Side-chain swaps in a minibinder for a glycosyltransferase family A protein

The target is a glycosyltransferase family A protein from Microcystis aeruginosa.

Target sequence: MLASFNQPILSIVSPTIGNFSGYWLQQLLSVQGNVEFILVYPPGTTAAFIADPRVKILYSLYKGETPQRAFGLMNATGQYILALDDDDFVHPDVVSHIPHPQLSHKLSPSRDLSKNT

Starting binder: MDLEYKPATATLNLPGRPPIELEVLGFLVRKRDENGNVRKTSNVVVLYPANLNLSLEELKQFLDFDEKVKEIFKKAFAGENVTEVDGVVLRYKQ

The two are predicted to dock like this:
């Protein structure tokens, strides 16, 4: 099997100003699998360090939930995307409900929703 | 934690593009106490396939569409037989 870049199965995009609870962050990071967590901060803020390598910090061009959310979605690299507010939650096993992930090195049919690790 | 999950298809209409058929997944989480009573329910979240190549302006229109899809799923998870809000239609699978 050839070495290749691993695409996340899921990108979770969360607009925030950094006022989320530690409990929210713990619940977010409990999500299992090849996931990228994109936290989008407005300009002029400074994100605290988060020690999970799946976390990506972005700074949007404009403040506001919509521009922050759109900016995160534009930069998402996962096969699936979802938007999650920084006071809401998903199940840790959400990725297991995504149908038919396939290996990233296989030729995909057009518009295939496949992924592999 | 209890996970409720509904697959569906939806049609995204953007100015200047042909209609886009999306396979979507609606999710709702319920947290229960030891007696089985619901303590907390998440908002609906919806998973979309990511290969849409949308501009930033188109993503803002997509986010309006997402709000309507979430509203339809919210009613469906509440047991209502609703498939449409403000011109956005879901076709449930299974």
């Amino acid at each position: 099997m050839l070495a290749s870049f691993n695409q996340p199965i899921l990108s979770i995009v969360s607009p925030t100003i950094g006022n989320f609870s530690g409990y929210w962050l713990q619940q977010l990071l409990s999500v299992q699998g090849n996931v990228e967590f994109i936290l989008v901060y407005p300009p002029g803020t400074t994100a605290a360090f988060i020690a999970d390598p799946r976390v990506k910090i972005l700074y949007s061009l404009y403040k506001g939930e919509t521009p922050q959310r759109a900016f995160g979605l534009m930069n998402a690299t996962g096969q699936y995307i979802l938007a999650l507010d920084d006071d809401d939650f998903v199940h840790p096993d959400v990725v297991s409900h995504i149908p038919h992930p396939q290996l990233s090195h296989k030729l995909s049919p057009s518009r295939d929703l496949s992924k592999n690790t | 934690m209890d996970l409720e999950y509904k697959p569906a298809t939806a049609t995204l209409n953007l100015p200047g593009r042909p209609p886009i058929e999306l396979e979507v997944l609606g999710f709702l989480v319920r947290k229960r106490d030891e007696n089985g009573n619901v303590r907390k329910t998440s908002n609906v979240v919806v998973l979309y396939p990511a290969n849409l190549n949308l501009s930033l302006e188109e993503l803002k229109q997509f986010l309006d569409f997402d709000e309507k899809v979430k509203e339809i799923f919210k009613k469906a998870f509440a047991g209502e037989n609703v498939t449409e809000v403000d011109g956005v239609v879901l076709r449930y699978k299974q």

Every structure and outcome here reflects a computed view of the interface, not a laboratory measurement.

1. What is the net effect on predicted binding when the starting binder takes M to F at position 1, P to A at 49 and L to D at 56? Prediction: A large net loss, so the start remains the running best. Binder L56 rests on target A70 and M74, whereas D56 only grazes M74. Binder F1 leaves target H91 for Q27 and F89, and binder A49 gains a backbone hydrogen bond to target Q79. Binder N43 also stops bonding to target D88. Charge on a nonpolar patch is a plausible cause, though no swap is isolated.

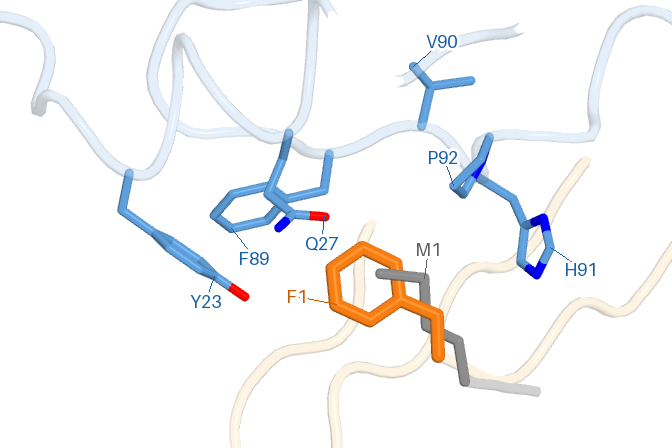
M to F at position 1 near target Q27, F89 and H91, with the old side chain gray, the new one orange and target residues blue. In every panel, a dashed line is a polar contact in that particular model; the text follows the consensus of the predictions, so the two can differ.

2. Is the variant with L to V at position 3, P to L at 49 and L to F at 59 better, worse or tied? Prediction: Tied, and not carried forward. Binder F59 keeps leucine's contacts with target A70, L73 and M74, suggesting room for a ring on this helix. The shorter binder V3 holds target H91 but loses H97, and position 49 stays marginal.

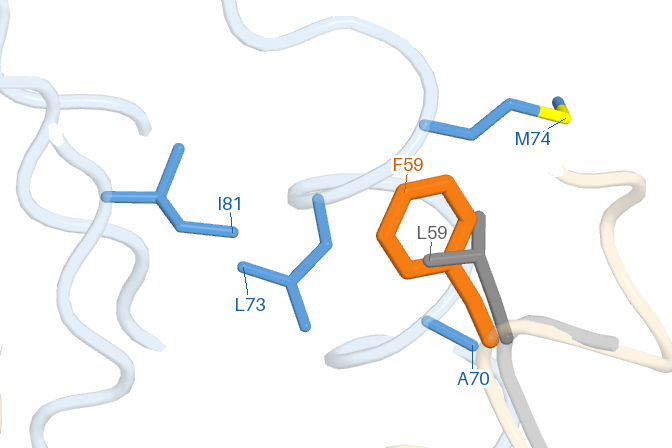
L to F at position 59, with target A70, L73 and M74.

3. Are E to D at position 23, V to I at 45 and L to I at 63 tolerated without loss of predicted affinity? Prediction: No, affinity falls. Binder I45 adds target L84 to L82 and V90, binder I63 retains target R69, A70 and L73, and position 23 makes no stable contact either way. These contacts do not explain the loss.

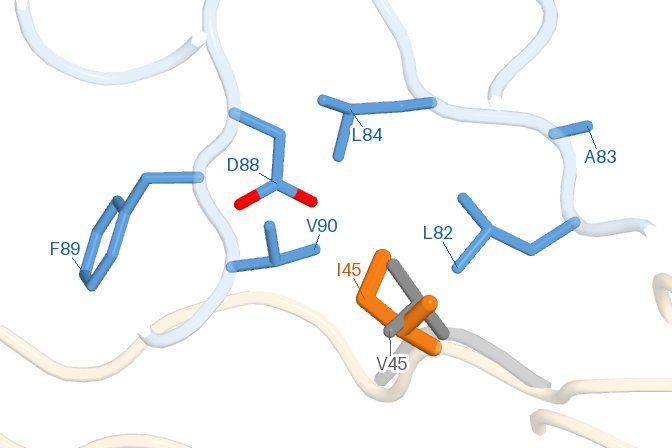
V to I at position 45, with target L82, L84 and V90.

4. How does modelled binding respond to L to F at position 25, A to E at 50 and L to R at 59? Prediction: A large net loss. Binder R59 brings charge to target A70 and L73 and loses M74, probably a poor match for that nonpolar surface. The other swaps may contribute: binder F25 trades target I98 for Y80 and P99, while binder E50 keeps its backbone bond to target Q79 but shifts its packing from Q79 and Y80 to I81.

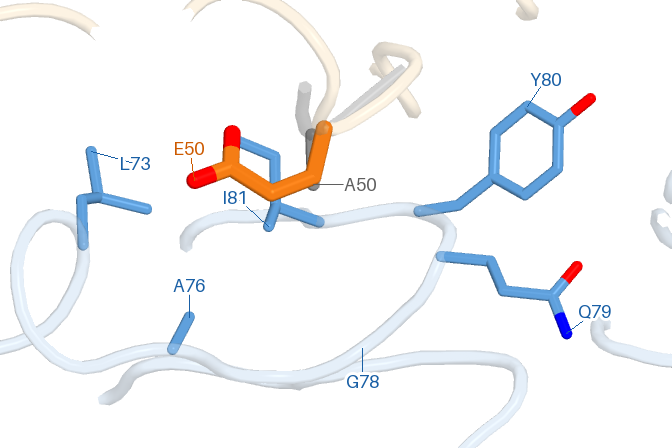
A to E at position 50, with target Q79, Y80 and I81.

5. Better, worse or tie: K to R at position 40, N to Q at 43 and Y to N at 48? Prediction: Better, and this becomes the running best. Binder Y48 meets only target I81, whereas N48 hydrogen-bonds to the backbone of target A76, G78 and Q79. Binder Q43 keeps a bond to target D88 and reaches the backbone of F89, which binder R40 now only brushes. The pose shifts, bonding binder E23 to target Y80 and binder T41 to target D88. Amides both donate and accept hydrogen bonds, which may suit these target loops, but the swaps share the credit.

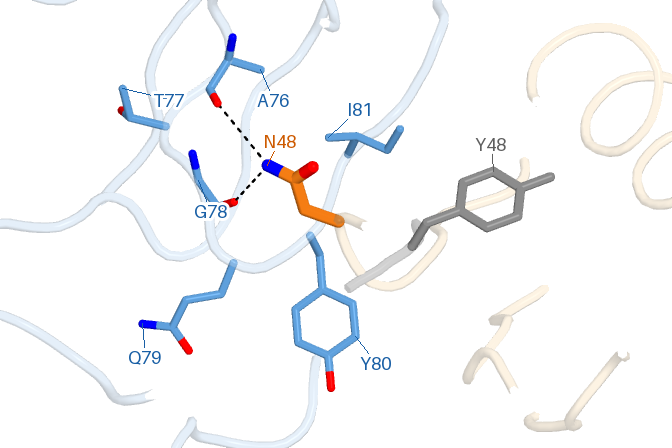
Y to N at position 48, with the old binder laid onto the new pose beside target A76, G78 and Q79.

6. Does predicted affinity withstand F to Y at position 27, V to L at 45 and S to N at 55? Prediction: No, it drops. In the shifted pose, binder V45 sits among target L10, Y80, L82 and I98; leucine exchanges Y80 for V94. Binder Y27 loses target H97, and position 55 loses a faint touch on target M74. Extra bulk at 45 may disturb how the strand sits.

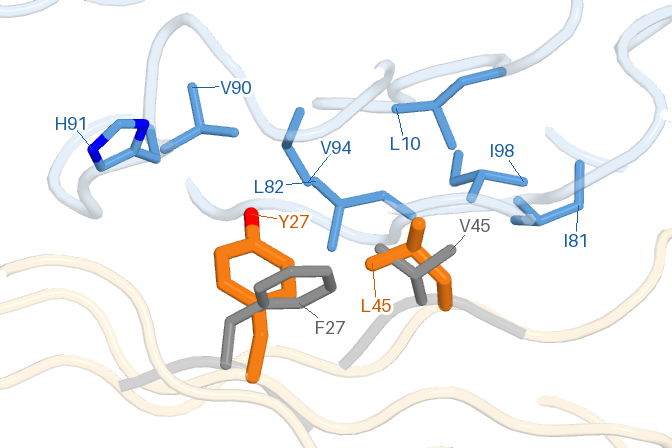
V to L at position 45 and F to Y at 27, with target L10, L82, V94 and I98.

7. What net change in binding is expected from T to A at position 41, K to I at 60 and K to L at 93? Prediction: Essentially none, and the running best stays. Binder A41 lacks the hydroxyl that bonds to target D88 but still meets F89, suggesting that bond is dispensable. Binder I60 keeps target T66, and position 93 has no lasting contact.

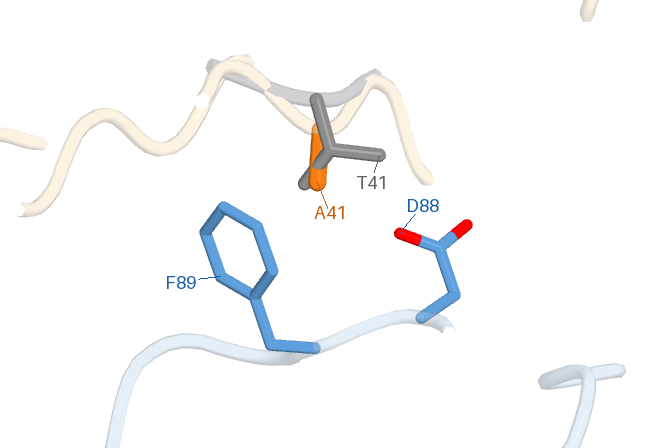
T to A at position 41, with target D88 and F89.

8. How does the variant with V to S at position 45, S to W at 55 and K to V at 70 rank? Prediction: Far worse. It cannot be placed reliably on the target, so its contacts are unknown. Binder S55 and K70 are peripheral in the running best, while V45 fills a hydrophobic site. Putting small, polar serine there is the likeliest cause.

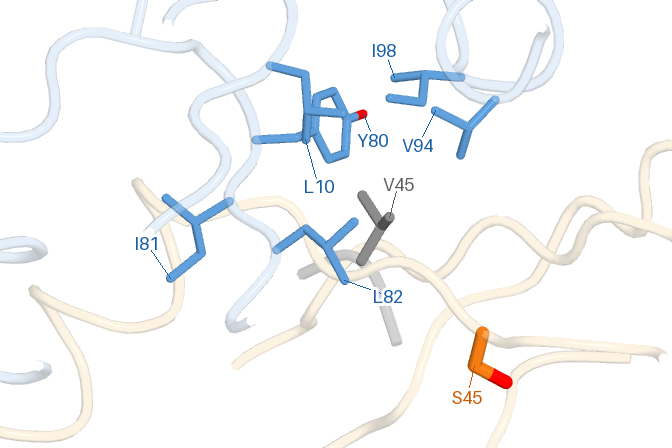
V to S at position 45, with the variant laid onto the earlier pose beside target L10, Y80, L82 and I98.

9. Can the binder accept V to I at position 29, L to K at 47 and K to L at 93 without losing predicted affinity? Prediction: Yes, and it even improves, giving a new running best. Binder I29, one carbon larger, adds target V90 to F89 and H91. Binder K47 still lies against target Y80, presumably through its hydrocarbon stem, and position 93 remains unengaged. Fuller packing at 29 is a reasonable but unisolated explanation.

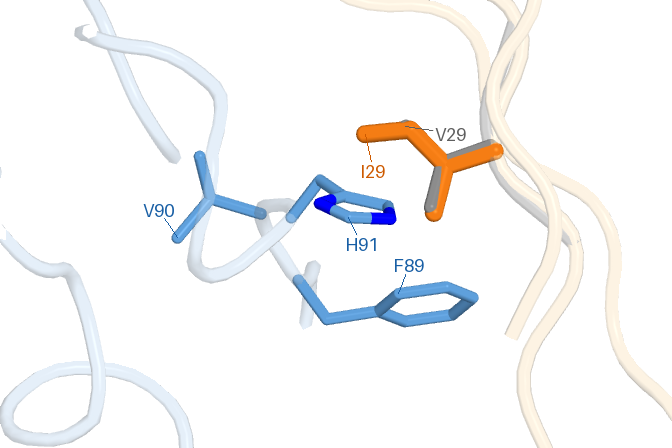
V to I at position 29, with target F89, V90 and H91.

10. What happens to computed binding with D to E at position 2, E to P at 23 and T to A at 41? Prediction: No net effect to speak of, so the swaps are not kept. Binder P23 gives up the hydrogen bond to target Y80, binder A41 gives up the one to target D88, and position 2 still skims target H91. Neither bond appears essential.

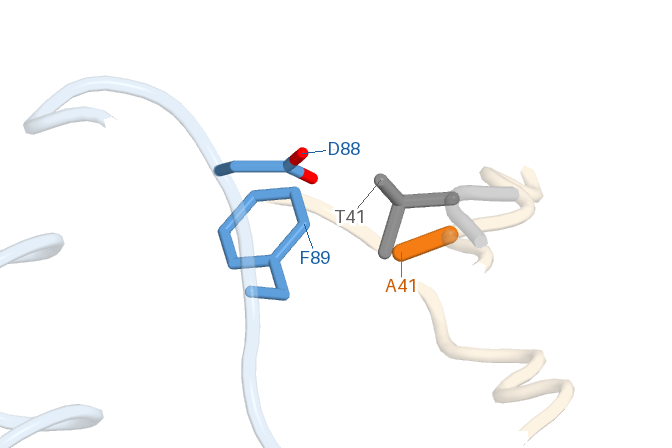
T to A at position 41, beside target D88 and F89.

11. Which tag fits V to M at position 46, L to I at 56 and D to M at 66: better, worse or tie? Prediction: Tie, leaving the running best unchanged. Both new methionines lean on target I81, and position 46 keeps its backbone bond there. Binder I56 loses target A70 and binder L59 loses target L73, so gains and losses may cancel.

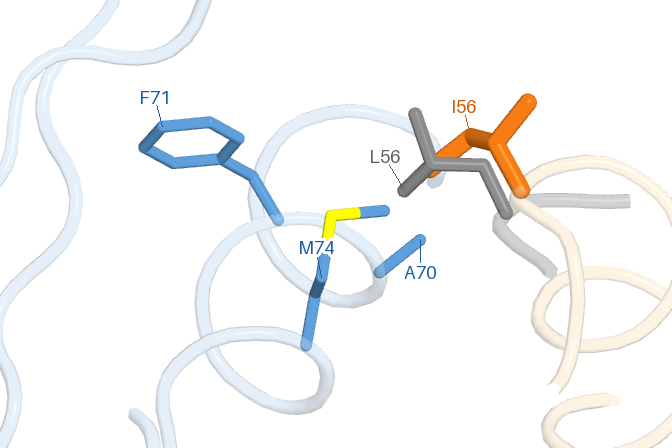
L to I at position 56, with target A70, F71 and M74.

12. Is modelled affinity preserved after T to S at position 41, V to P at 44 and L to E at 56? Prediction: No, it declines. Binder S41 still bonds to target D88, but binder E56 abandons target A70 and M74. As with aspartate, an acid seems unsuited to this patch. Proline at 44 makes little contact, though it could distort the binder's strand.

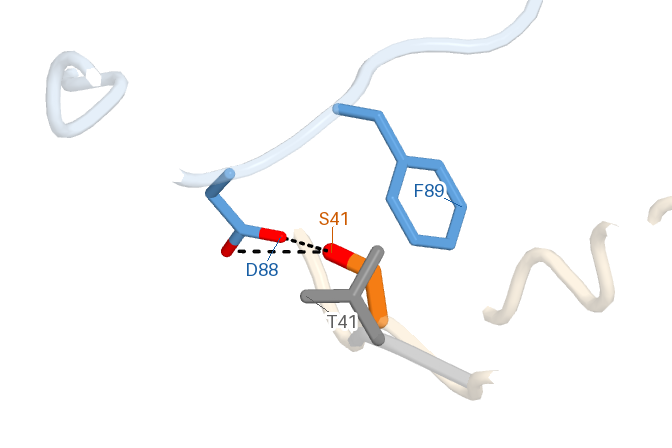
T to S at position 41, with target D88 and F89.

13. What is the expected effect on binding of V to F at position 44, L to I at 54 and L to K at 59? Prediction: A net loss. Binder K59 retains target L73 and M74 and even bonds to the L73 backbone, but that may not repay the cost of partly burying a charge. Binder F44 remains marginal, binder I54 loses its light touch on target M74, and packing around target Y80 thins.

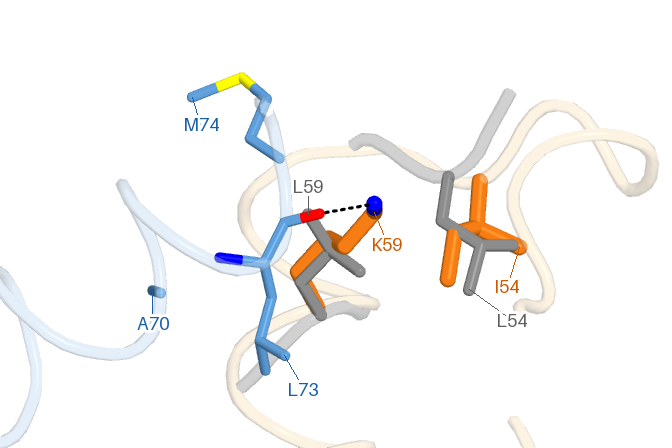
L to K at position 59 and L to I at 54, with target A70, L73 and M74.

14. Does the variant with F to Q at position 27, E to L at 34 and L to W at 56 win, lose or tie? Prediction: It ties and is set aside. Binder W56 spreads across target P67, A70, F71 and M74, so a large nonpolar ring appears to fit. Any benefit may be offset as binder Q27 loses target H97 and binder L34 draws back from target Y23.

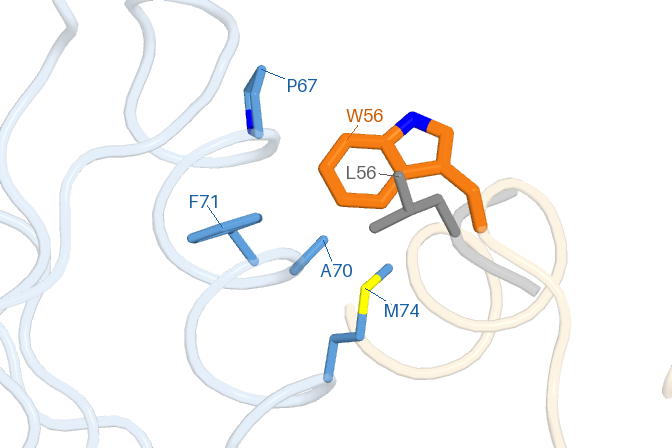
L to W at position 56, with target P67, A70, F71 and M74.

15. Are Y to W at position 5, K to V at 47 and F to M at 62 tolerated? Prediction: Yes, with computed affinity about unchanged, and the running best stays. Binder W5 keeps target H97, and binder V47 keeps target Y80, suggesting that lysine's charge is unnecessary. Binder M62 loses target L73 and most of its contact with I81, at no evident net cost.

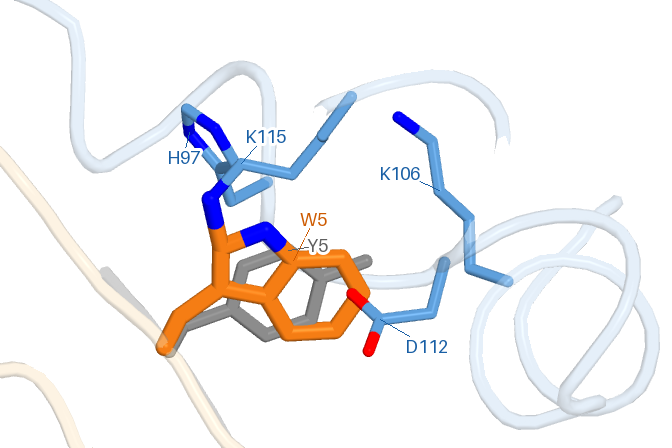
Y to W at position 5, with the old binder laid onto the new pose near target H97.

16. Where does predicted binding go with V to Y at position 45, V to I at 46 and L to M at 59? Prediction: Down. Binder Y45, like leucine earlier, trades target Y80 for V94, and binder Q43 loses its bond to target D88. Binder I46 keeps the backbone bond to target I81 and binder M59 adds target A70, making crowding at 45 the more likely cause.

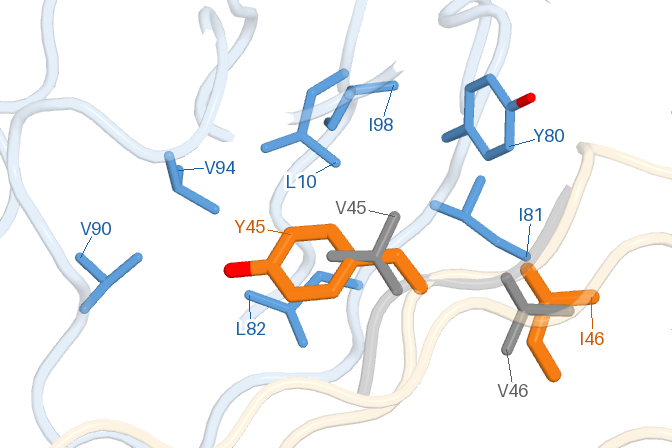
V to Y at position 45 and V to I at 46, with target Y80, I81, L82 and V94.

17. Is the variant with V to G at position 46, K to M at 47 and L to H at 54 ahead, behind or level? Prediction: Behind. Binder G46 still pairs with target I81 and binder M47 still meets target Y80, but binder H54 and L56 lose touch with target M74. Binder E23 and N48 also stop packing against target Y80. Glycine's flexibility may loosen the strand.

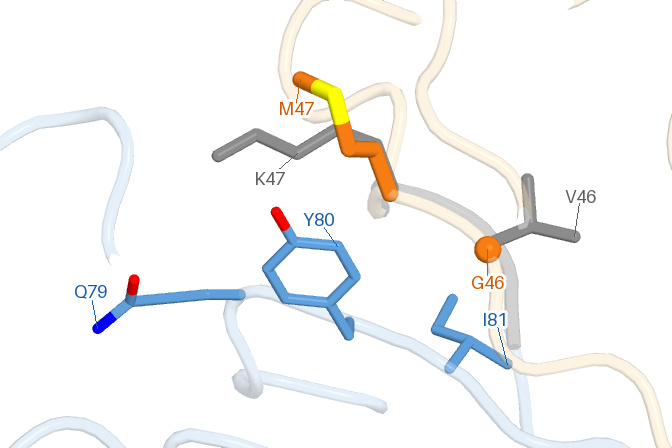
K to M at position 47 and V to G at 46, with target Q79, Y80 and I81.

18. Does expected affinity hold with L to R at position 25, L to F at 56 and L to W at 63? Prediction: Yes, about unchanged, and the running best stands. Binder F56 extends to target Y62, P67 and F71, and binder R25 bonds to the backbone of target H97. Binder W63 keeps target R69 but exchanges A70 and L73 for A83, perhaps offsetting those additions.

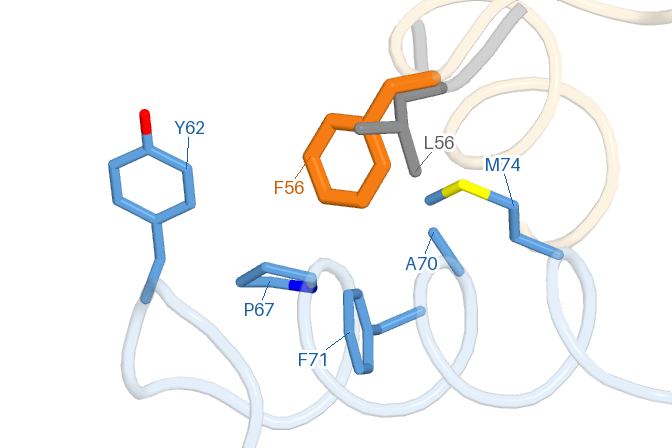
L to F at position 56, with target Y62, P67, A70, F71 and M74.

19. What do Q to F at position 43, V to Y at 44 and L to P at 63 do to modelled binding? Prediction: They bring a net loss. Binder F43 meets target L82, V90 and V94 but cannot make glutamine's hydrogen bonds to D88 and F89. Binder P63 retains only target R69 and may bend its own helix, while binder Y44 adds little contact. Lost bonds or helix strain could each be responsible.

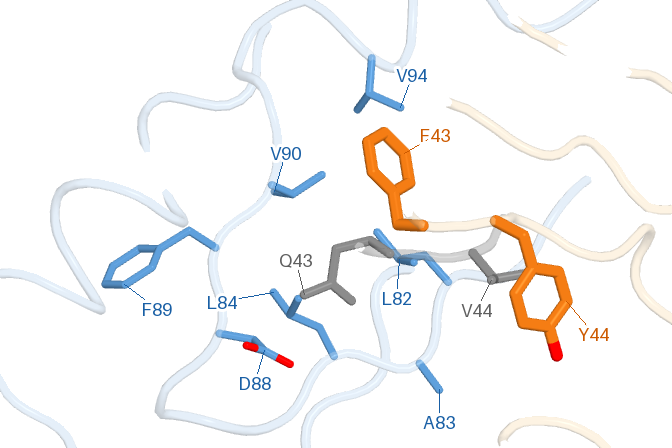
Q to F at position 43 and V to Y at 44, with target L82, D88, F89 and V90.

Variant 9 is the overall best, ranking far above the start with a confidently predicted interface. It carries R40, Q43 and N48 from variant 5, plus I29, K47 and L93.

Final binder: MDLEYKPATATLNLPGRPPIELEVLGFLIRKRDENGNVRRTSQVVVKNPANLNLSLEELKQFLDFDEKVKEIFKKAFAGENVTEVDGVVLRYLQ

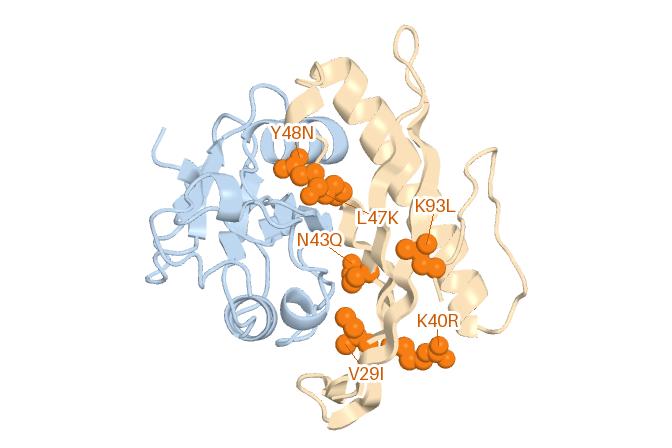
The final complex, with the target pale blue, the binder pale orange and side chains that differ from the start as orange spheres.

Because the swaps come in groups, preferences at single positions are inferences. The predictions favor a binder strand paired with target I81 through position 46, with valine at 45 fitting among target L10, Y80, L82 and I98. They favor amides on either side: Q43 for target D88 and the F89 backbone, and N48 for the backbone of target A76 and G78. Isoleucine at 29 suits target F89, V90 and H91, while binder L3, Y5 and F27 cover target H97.

Against the target helix bearing A70, L73 and M74, the predictions favor nonpolar side chains at binder positions 56, 59 and 63. Leucine serves at each, and aromatic replacements appear tolerated without a net gain. The hydrogen bonds from binder positions 23 and 41 seem optional. The predictions disfavor acids at 56, positive charges at 59, larger or polar replacements for valine at 45, loss of the amide at 43, and proline or glycine within the contacting stretches at 44, 46 and 63.